# Designing a minibinder for isopentenyl-diphosphate Delta-isomerase

The target is isopentenyl-diphosphate Delta-isomerase from Pelagibacterium.

Target sequence: MTASEYFDDALEELITGVDDQGEPYPIGKLDAHRASIRHRAVSIFLFRGDQLLLQQRAGVKYHAPLQWANSACSHPRWGEDSKACAKRTLRRELSLETPLRLAGSIAYDAPIGTLFENEVVDCFRGDLAPDIELDNLGSPEVANLKLVSVAVLNEAIRTRCQDFAPWFRIYVDRGLVHEILAA

Starting binder: RPLTLTERIDRALYRLFAEYRAKRAEARRRLPEREADDEIQRLYEEFMAEFAREFERLVAEDRARRR

Predicted structure:
């Protein structure tokens, strides 16, 4: 086991596939991403006013190393409720507990390097209380955190697209972030 | 009860992360925003490099104990 593999302990994890009838079934996380198999995901969007908390992914992460994305994202384990997954992910990646509510959804597929994402995503919104200090948030899996005005995200992606994860660029391009902010 | 290899690795990881987080906070206080982001990325890379070395040390110690 390498240090890189230590961070990527989810390769053998069963996640929730979605078949042609929309029915859930268990599938291996790596297999789903190698074969572009449709599966469920969660994405978390934490706001302070009109600013979105972005994370910079760890350099050892399997997907989109060192790229910026929404606050956190993950895959429900087989049998795991989406909201439970979102709360677990918030604790693991950001060391944070705050109320989350379902505020949107998106389905997409896209290549990610040599792999693929083919996801049906439940999107959760949370709000950062004024007294939460960004310096106290995060985990070893998160290289950096910052708040960015939602109003400038389209331009940021146009001028520096390589700095952002492919799924996050899709979220912004489709207006999802603005929709969640308004919800 | 003796710590498992995984527990020793976790302790090293979170100790080094705590040191990184303190340095990150200092960089944000001291530097303009553009310079802070560059410095934070450098500090994060240092943290990860140190963890990789400590990881290898702990794995080697564990192998030596198992014979």
């Amino acid at each position: 086991m390498t240090a890189s593999e230590y961070f990527d302990d989810a390769l053998e994890e069963l996640i929730t596939g979605v078949d042609d009838q929309g029915e859930p079934y268990p599938i291996g996380k790596l297999d789903a991403h190698r074969a572009s198999i449709r599966h469920r995901a969660v994405s978390i969007f934490l706001f302070r006013g009109d600013q979105l908390l972005l994370q910079q992914r760890a350099g050892v992460k399997y997907h989109a190393p060192l790229q910026w994305a929404n606050s956190a994202c993950s895959h429900p384990r087989w049998g795991e409720d989406s909201k439970a997954c979102a709360k677990r992910t918030l604790r693991r990646e950001l060391s944070l507990e705050t109320p989350l509510r379902l505020a949107g959804s998106i389905a997409y597929d896209a290549p990610i390097g040599t792999l693929f994402e083919n996801e049906v995503v439940d999107c959760f919104r949370g709000d950062l209380a004024p007294d939460i200090e960004l310096d106290n948030l995060g985990s070893p899996e998160v290289a950096n955190l910052k708040l960015v005005s939602v109003a400038v995200l389209n331009e940021a992606i146009r001028t520096r697209c390589q700095d952002f994860a492919p799924w996050f660029r899709i979220y912004v391009d489709r207006g999802l972030v603005h929709e969640i902010l308004a919800a | 009860r003796p710590l498992t290899l995984t527990e020793r690795i976790d302790r090293a990881l979170y100790r080094l992360f705590a040191e990184y987080r303190a340095k990150r906070a200092e960089a944000r206080r001291r530097l303009p925003e553009r310079e802070a982001d560059d410095e934070i990325q450098r500090l994060y890379e240092e943290f990860m490099a140190e963890f990789a070395r400590e990881f290898e040390r702990l794995v080697a110690e564990d192998r030596a104990r198992r014979r």

Every structure and every effect on binding described here is a computed prediction, not a measurement.

## Contacts along both binder helices

Problem. The starting binder is the template, and its Ala25, in the first helix, rests against target Asp135. Is Ala25Leu predicted to be deleterious to binding?

Solution. No, it is about neutral, and the template is unchanged. Leucine meets the same aspartate while nearby contacts shift. Extra hydrocarbon probably has little to gain beside a charged residue.

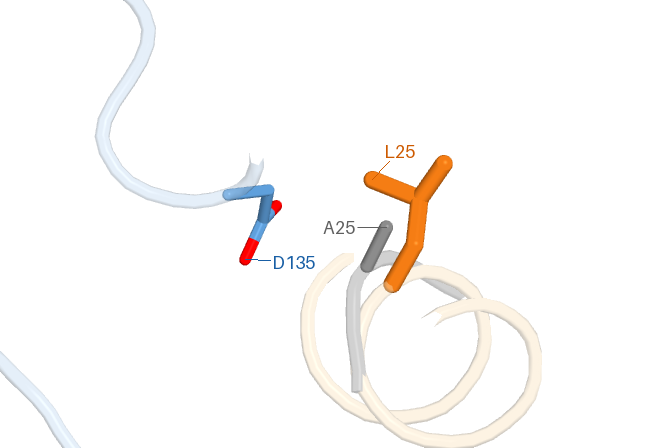
Ala25Leu beside target Asp135, with the old side chain in gray, the new one in orange and target residues in blue. Here and below, any dashes link polar atoms that lie close in one sampled model; only those that persist from model to model count as bonds in the text.

Problem. Binder Phe47, in the second helix, lies against target Pro140. What happens to predicted binding in the Phe47Trp mutant?

Solution. It likely goes down, so Phe47 stays. Tryptophan still reaches the proline, but among other shifts, binder Tyr44 loses its hydrogen bond to the Pro140 backbone and binder Ile40 leaves target Asn144. The larger ring may displace its neighbours.

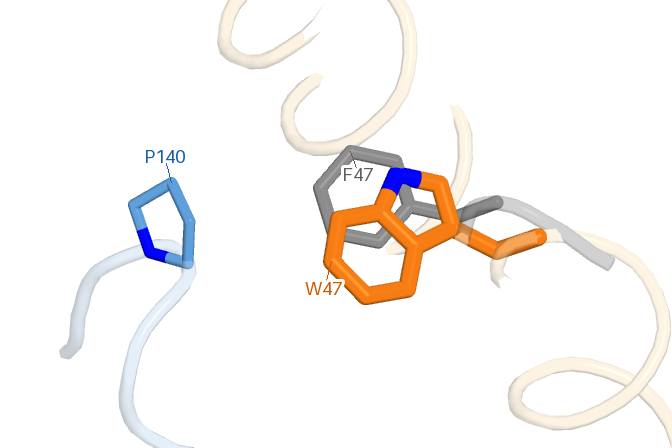
Phe47Trp beside target Pro140.

Problem. Binder Asp10 hydrogen-bonds to target Tyr6, and Ala25 touches target Asp135. Binder Arg28 forms a salt bridge with Asp135 and hydrogen bonds to target Asn144 and the Leu145 backbone, while Phe55 covers target Met1, Thr2, Ala3 and Tyr6. With Asp10Trp, Ala25Tyr, Arg28Asn and Phe55Trp together, is the binder expected to hold on as well as before?

Solution. No, it is predicted to hold on far less well, and the mutant is discarded. It has no reliable modelled placement on the target. Added bulk and lost polar bonds are plausible causes, but no single substitution can be blamed.

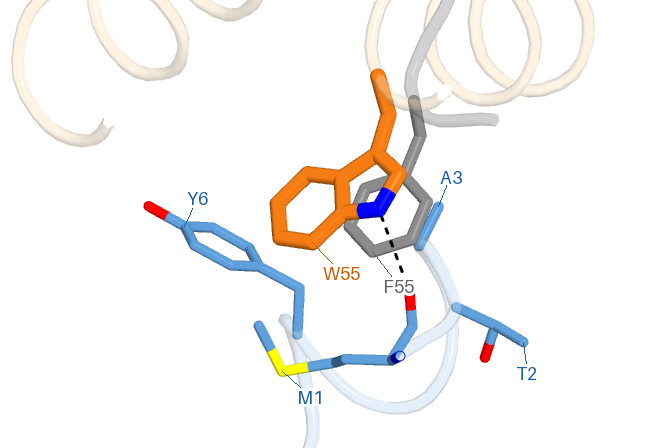
Phe55Trp, one of this mutant's substitutions, with target Met1, Thr2, Ala3 and Tyr6.

Problem. Binder Phe55, late in the second helix, spreads over target Met1, Thr2, Ala3 and Tyr6. Would Phe55Val count as a predicted affinity-maturing change?

Solution. Yes, it matures modelled affinity, and this mutant becomes the template. Valine touches only target Thr2 and Ala3, while binder Leu13 gains contact with Tyr6. A compact side chain may let the target's N-terminus settle more comfortably against the binder.

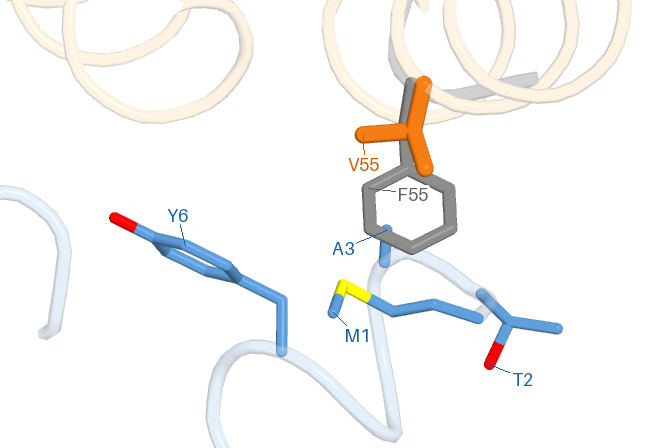
Phe55Val with target Met1, Thr2, Ala3 and Tyr6.

## The first helix and the target's Asp135 to Leu145 segment

Problem. Binder Arg24 hydrogen-bonds to the backbone of target Asp135 and Leu137. Is Arg24Val predicted to harm binding?

Solution. Yes, it is deleterious, and Arg24 stays. Valine makes no lasting contact with the target, and binder Ala25 slips off Asp135. Reaching this backbone seems to require a long hydrogen-bond donor.

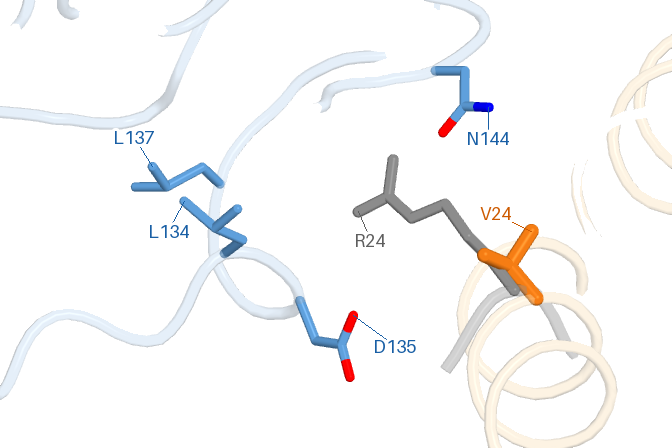
Arg24Val with target Leu134, Asp135, Leu137 and Asn144.

Problem. Binder Arg28 pairs with target Asp135 and hydrogen-bonds to Asn144 and the Leu145 backbone. What happens to modelled binding in the Arg28Gln mutant?

Solution. It likely falls, so the template keeps arginine. Glutamine only grazes those residues. Though polar, it is shorter and uncharged, which probably explains why it cannot sustain the network.

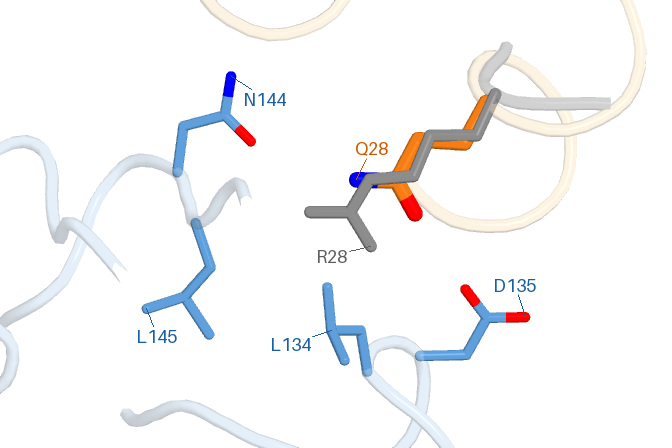
Arg28Gln with target Leu134, Asp135, Asn144 and Leu145.

Problem. Binder Phe17 lies along target Gly138, Ser139 and Pro140. Binder Arg11 and Ala18 have no stable target contact, and Glu45 just brushes target Leu66. Is a mutant carrying Arg11Ala, Phe17Tyr, Ala18Glu and Glu45Val expected to hold on as well as the template?

Solution. Yes, and even better in the prediction, so all four substitutions enter the template. Tyr17 stays against target Ser139 and Pro140 and adds a hydrogen bond to the Ser139 backbone. Binder positions 11 and 18 remain disengaged, and Val45 still only skims Leu66. The new bond is a tempting explanation, but its contribution is not isolated.

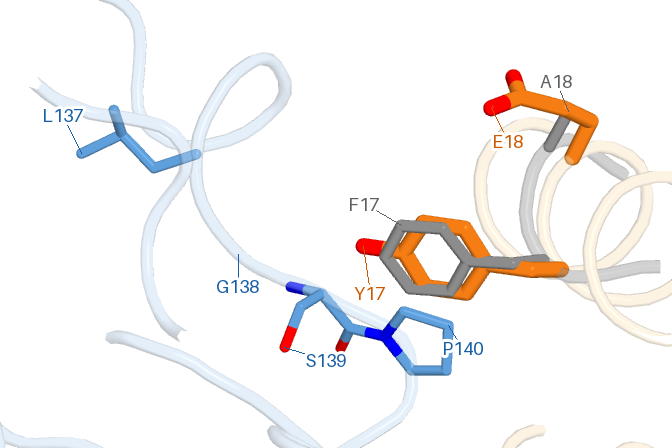
Phe17Tyr and Ala18Glu near target Leu137, Gly138, Ser139 and Pro140.

## Around the target's N-terminus

Problem. Binder Asp10 bonds to target Tyr6, and Tyr17 engages target Ser139 and Pro140. Binder Phe51 sits against target Ala3, Tyr6 and Phe7, and Ala52 lightly touches Ala3. Would Asp10Glu, Tyr17Glu, Phe51Tyr and Ala52Ser together be expected to mature affinity?

Solution. No, they sharply erode predicted affinity, and none is kept. The model finds no dependable binding arrangement. Trading a ring for a charge beside target Pro140 could be costly, as could adding hydroxyls near a nonpolar patch, but these effects cannot be separated.

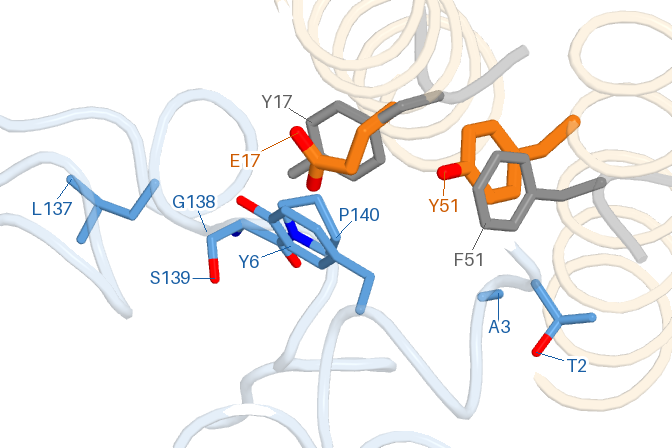
Tyr17Glu and Phe51Tyr with target Thr2, Ala3, Tyr6 and the Leu137 to Pro140 loop.

Problem. Binder Val59, toward the end of the second helix, makes only glancing contact with target Met1. Is Val59Tyr deleterious to predicted binding?

Solution. No, it is roughly neutral, and Val59 stays. Tyrosine settles against Met1, but binder Val55 loses target Thr2 and Ala3. The gain and loss may cancel.

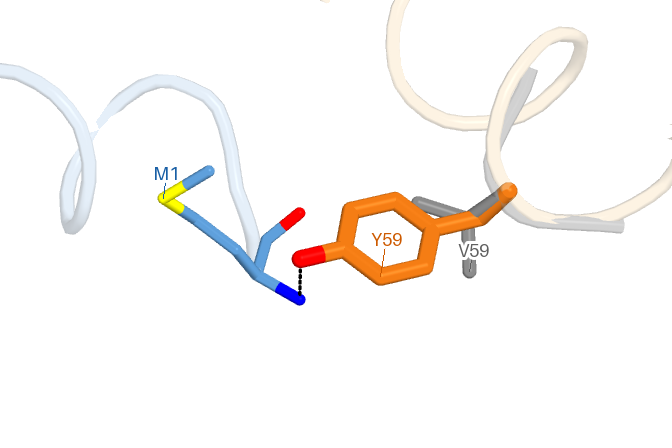
Val59Tyr beside target Met1.

## The target strand from Ala143 to Lys146 and its surroundings

Problem. Binder Tyr20, in the first helix, hydrogen-bonds to the backbone of target Ala143. What happens to predicted binding in the Tyr20Phe mutant?

Solution. It likely goes up, and Phe20 joins the template. The ring now hardly contacts Ala143, and binder Arg24 moves its hydrogen bond from the target's Asp135 backbone to that of Ala143. Removing the hydroxyl may free this site for a better-suited donor.

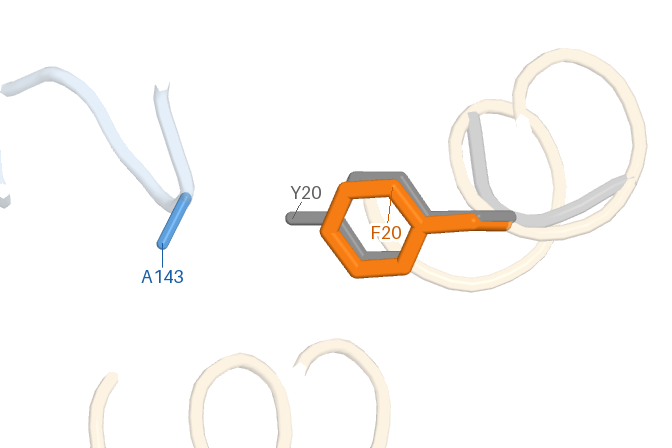
Tyr20Phe beside target Ala143.

Problem. Binder Asp37, in the second helix, forms a salt bridge with target Lys146 and a hydrogen bond with Asn144. Is the Asp37Trp mutant expected to grip the target as well as before?

Solution. No, its predicted hold is much weaker, and Asp37 stays. Tryptophan leans on Lys146 but makes neither polar bond, and binder Arg24 loses its bond to target Ala143. A bulky neutral ring appears to be a poor substitute for the lysine's charge partner.

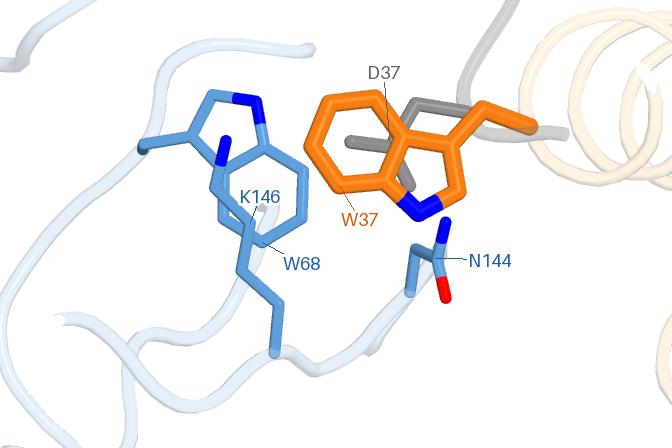
Asp37Trp with target Trp68, Asn144 and Lys146.

Problem. Binder Ala25 still rests on target Asp135. In the current template, would Ala25Leu be a predicted affinity-maturing change?

Solution. No, modelled affinity again stays flat, and alanine remains. Leucine touches the same aspartate with no changes elsewhere, suggesting that this position accepts a larger nonpolar side chain without profiting from it.

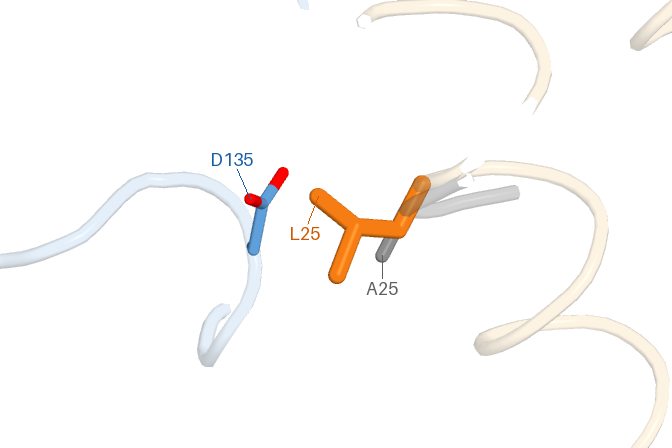
Ala25Leu in the current template, beside target Asp135.

Problem. Binder Arg24 now bonds to the backbone of target Ala143. Is Arg24His predicted to be deleterious?

Solution. Yes, and the template retains arginine. Histidine hydrogen-bonds to target Asn144 instead, and binder Tyr44 picks up target Val142, but these apparently do not compensate. Like valine, histidine probably lacks the reach to serve the target backbone.

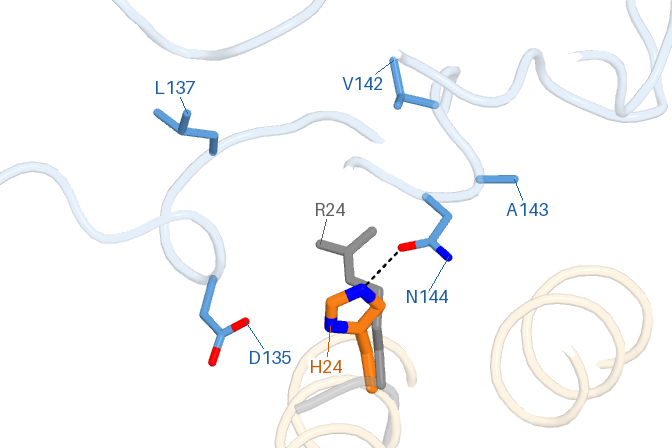
Arg24His with target Asp135, Leu137, Val142, Ala143 and Asn144.

## The Pro140 loop and the Gln56 and Leu66 strands

Problem. Binder Tyr17 lies against target Ser139 and Pro140 and bonds to the Ser139 backbone. What happens to computed binding in the Tyr17Leu mutant?

Solution. It likely drops steeply, so Tyr17 stays. Leucine keeps only the Pro140 contact. Since phenylalanine served here earlier without a hydroxyl, losing the flat ring probably matters alongside losing the hydrogen bond.

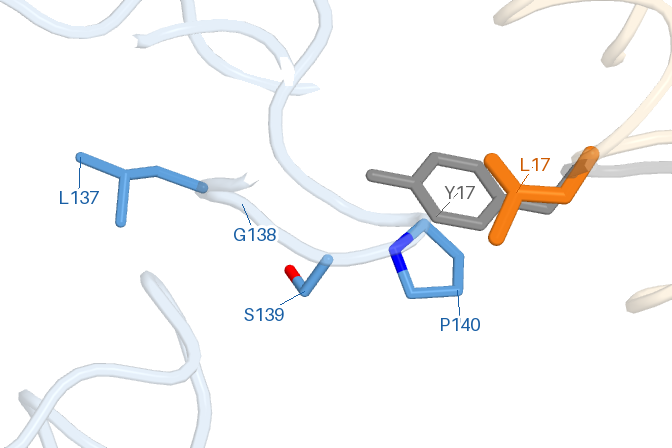
Tyr17Leu with target Leu137, Gly138, Ser139 and Pro140.

Problem. Binder Gln41, in the second helix, hydrogen-bonds to target Gln56 and touches Leu66. Is the Gln41Glu mutant expected to hold on as well as the template?

Solution. Yes, about as well in the prediction, and the template stands. Glutamate preserves both contacts, probably because it has a similar shape and can still accept a hydrogen bond.

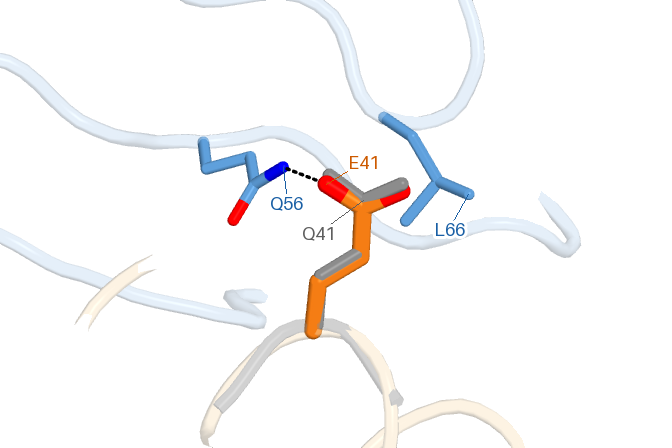
Gln41Glu with target Gln56 and Leu66.

## What this target wants from a binder

The best design carries Arg11Ala, Phe17Tyr, Ala18Glu, Tyr20Phe, Glu45Val and Phe55Val. It has a confidently modelled interface and is predicted to bind far better than the starting binder.

Final binder: RPLTLTERIDAALYRLYEEFRAKRAEARRRLPEREADDEIQRLYVEFMAEFAREVERLVAEDRARRR

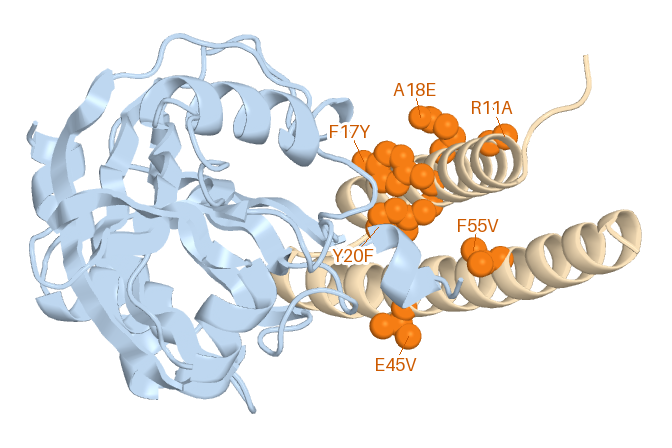
The whole final complex, with the target in pale blue, the binder in pale orange and side chains that differ from the start as orange spheres.

Around the target's Pro140 loop, the predictions favor aromatic rings of the right size: tyrosine over leucine at binder position 17, and phenylalanine over tryptophan at 47. Binder Leu13, Tyr14 and Tyr44 also surround this proline, though they were never varied.

Along the target's Asp135 to Lys146 stretch, they favor specific polar partners. Binder Arg28 pairs with Asp135, Asp37 pairs with Lys146, and Arg24 reaches the Ala143 backbone, with phenylalanine preferred to tyrosine at nearby position 20.

At the target's N-terminal helix, binder Ile9, Leu13, Met48 and Phe51 supply nonpolar contact and Asp10 bonds to target Tyr6, although none was tested alone. Here the predictions favor compact valine over phenylalanine at binder position 55.

Leucine at binder position 25, glutamate at 41 and tyrosine at 59 make little predicted difference. The changes the predictions disfavor are shortening either arginine at 24 or 28, replacing the acid at 37 with a bulky ring, enlarging the ring at 47 and removing the one at 17.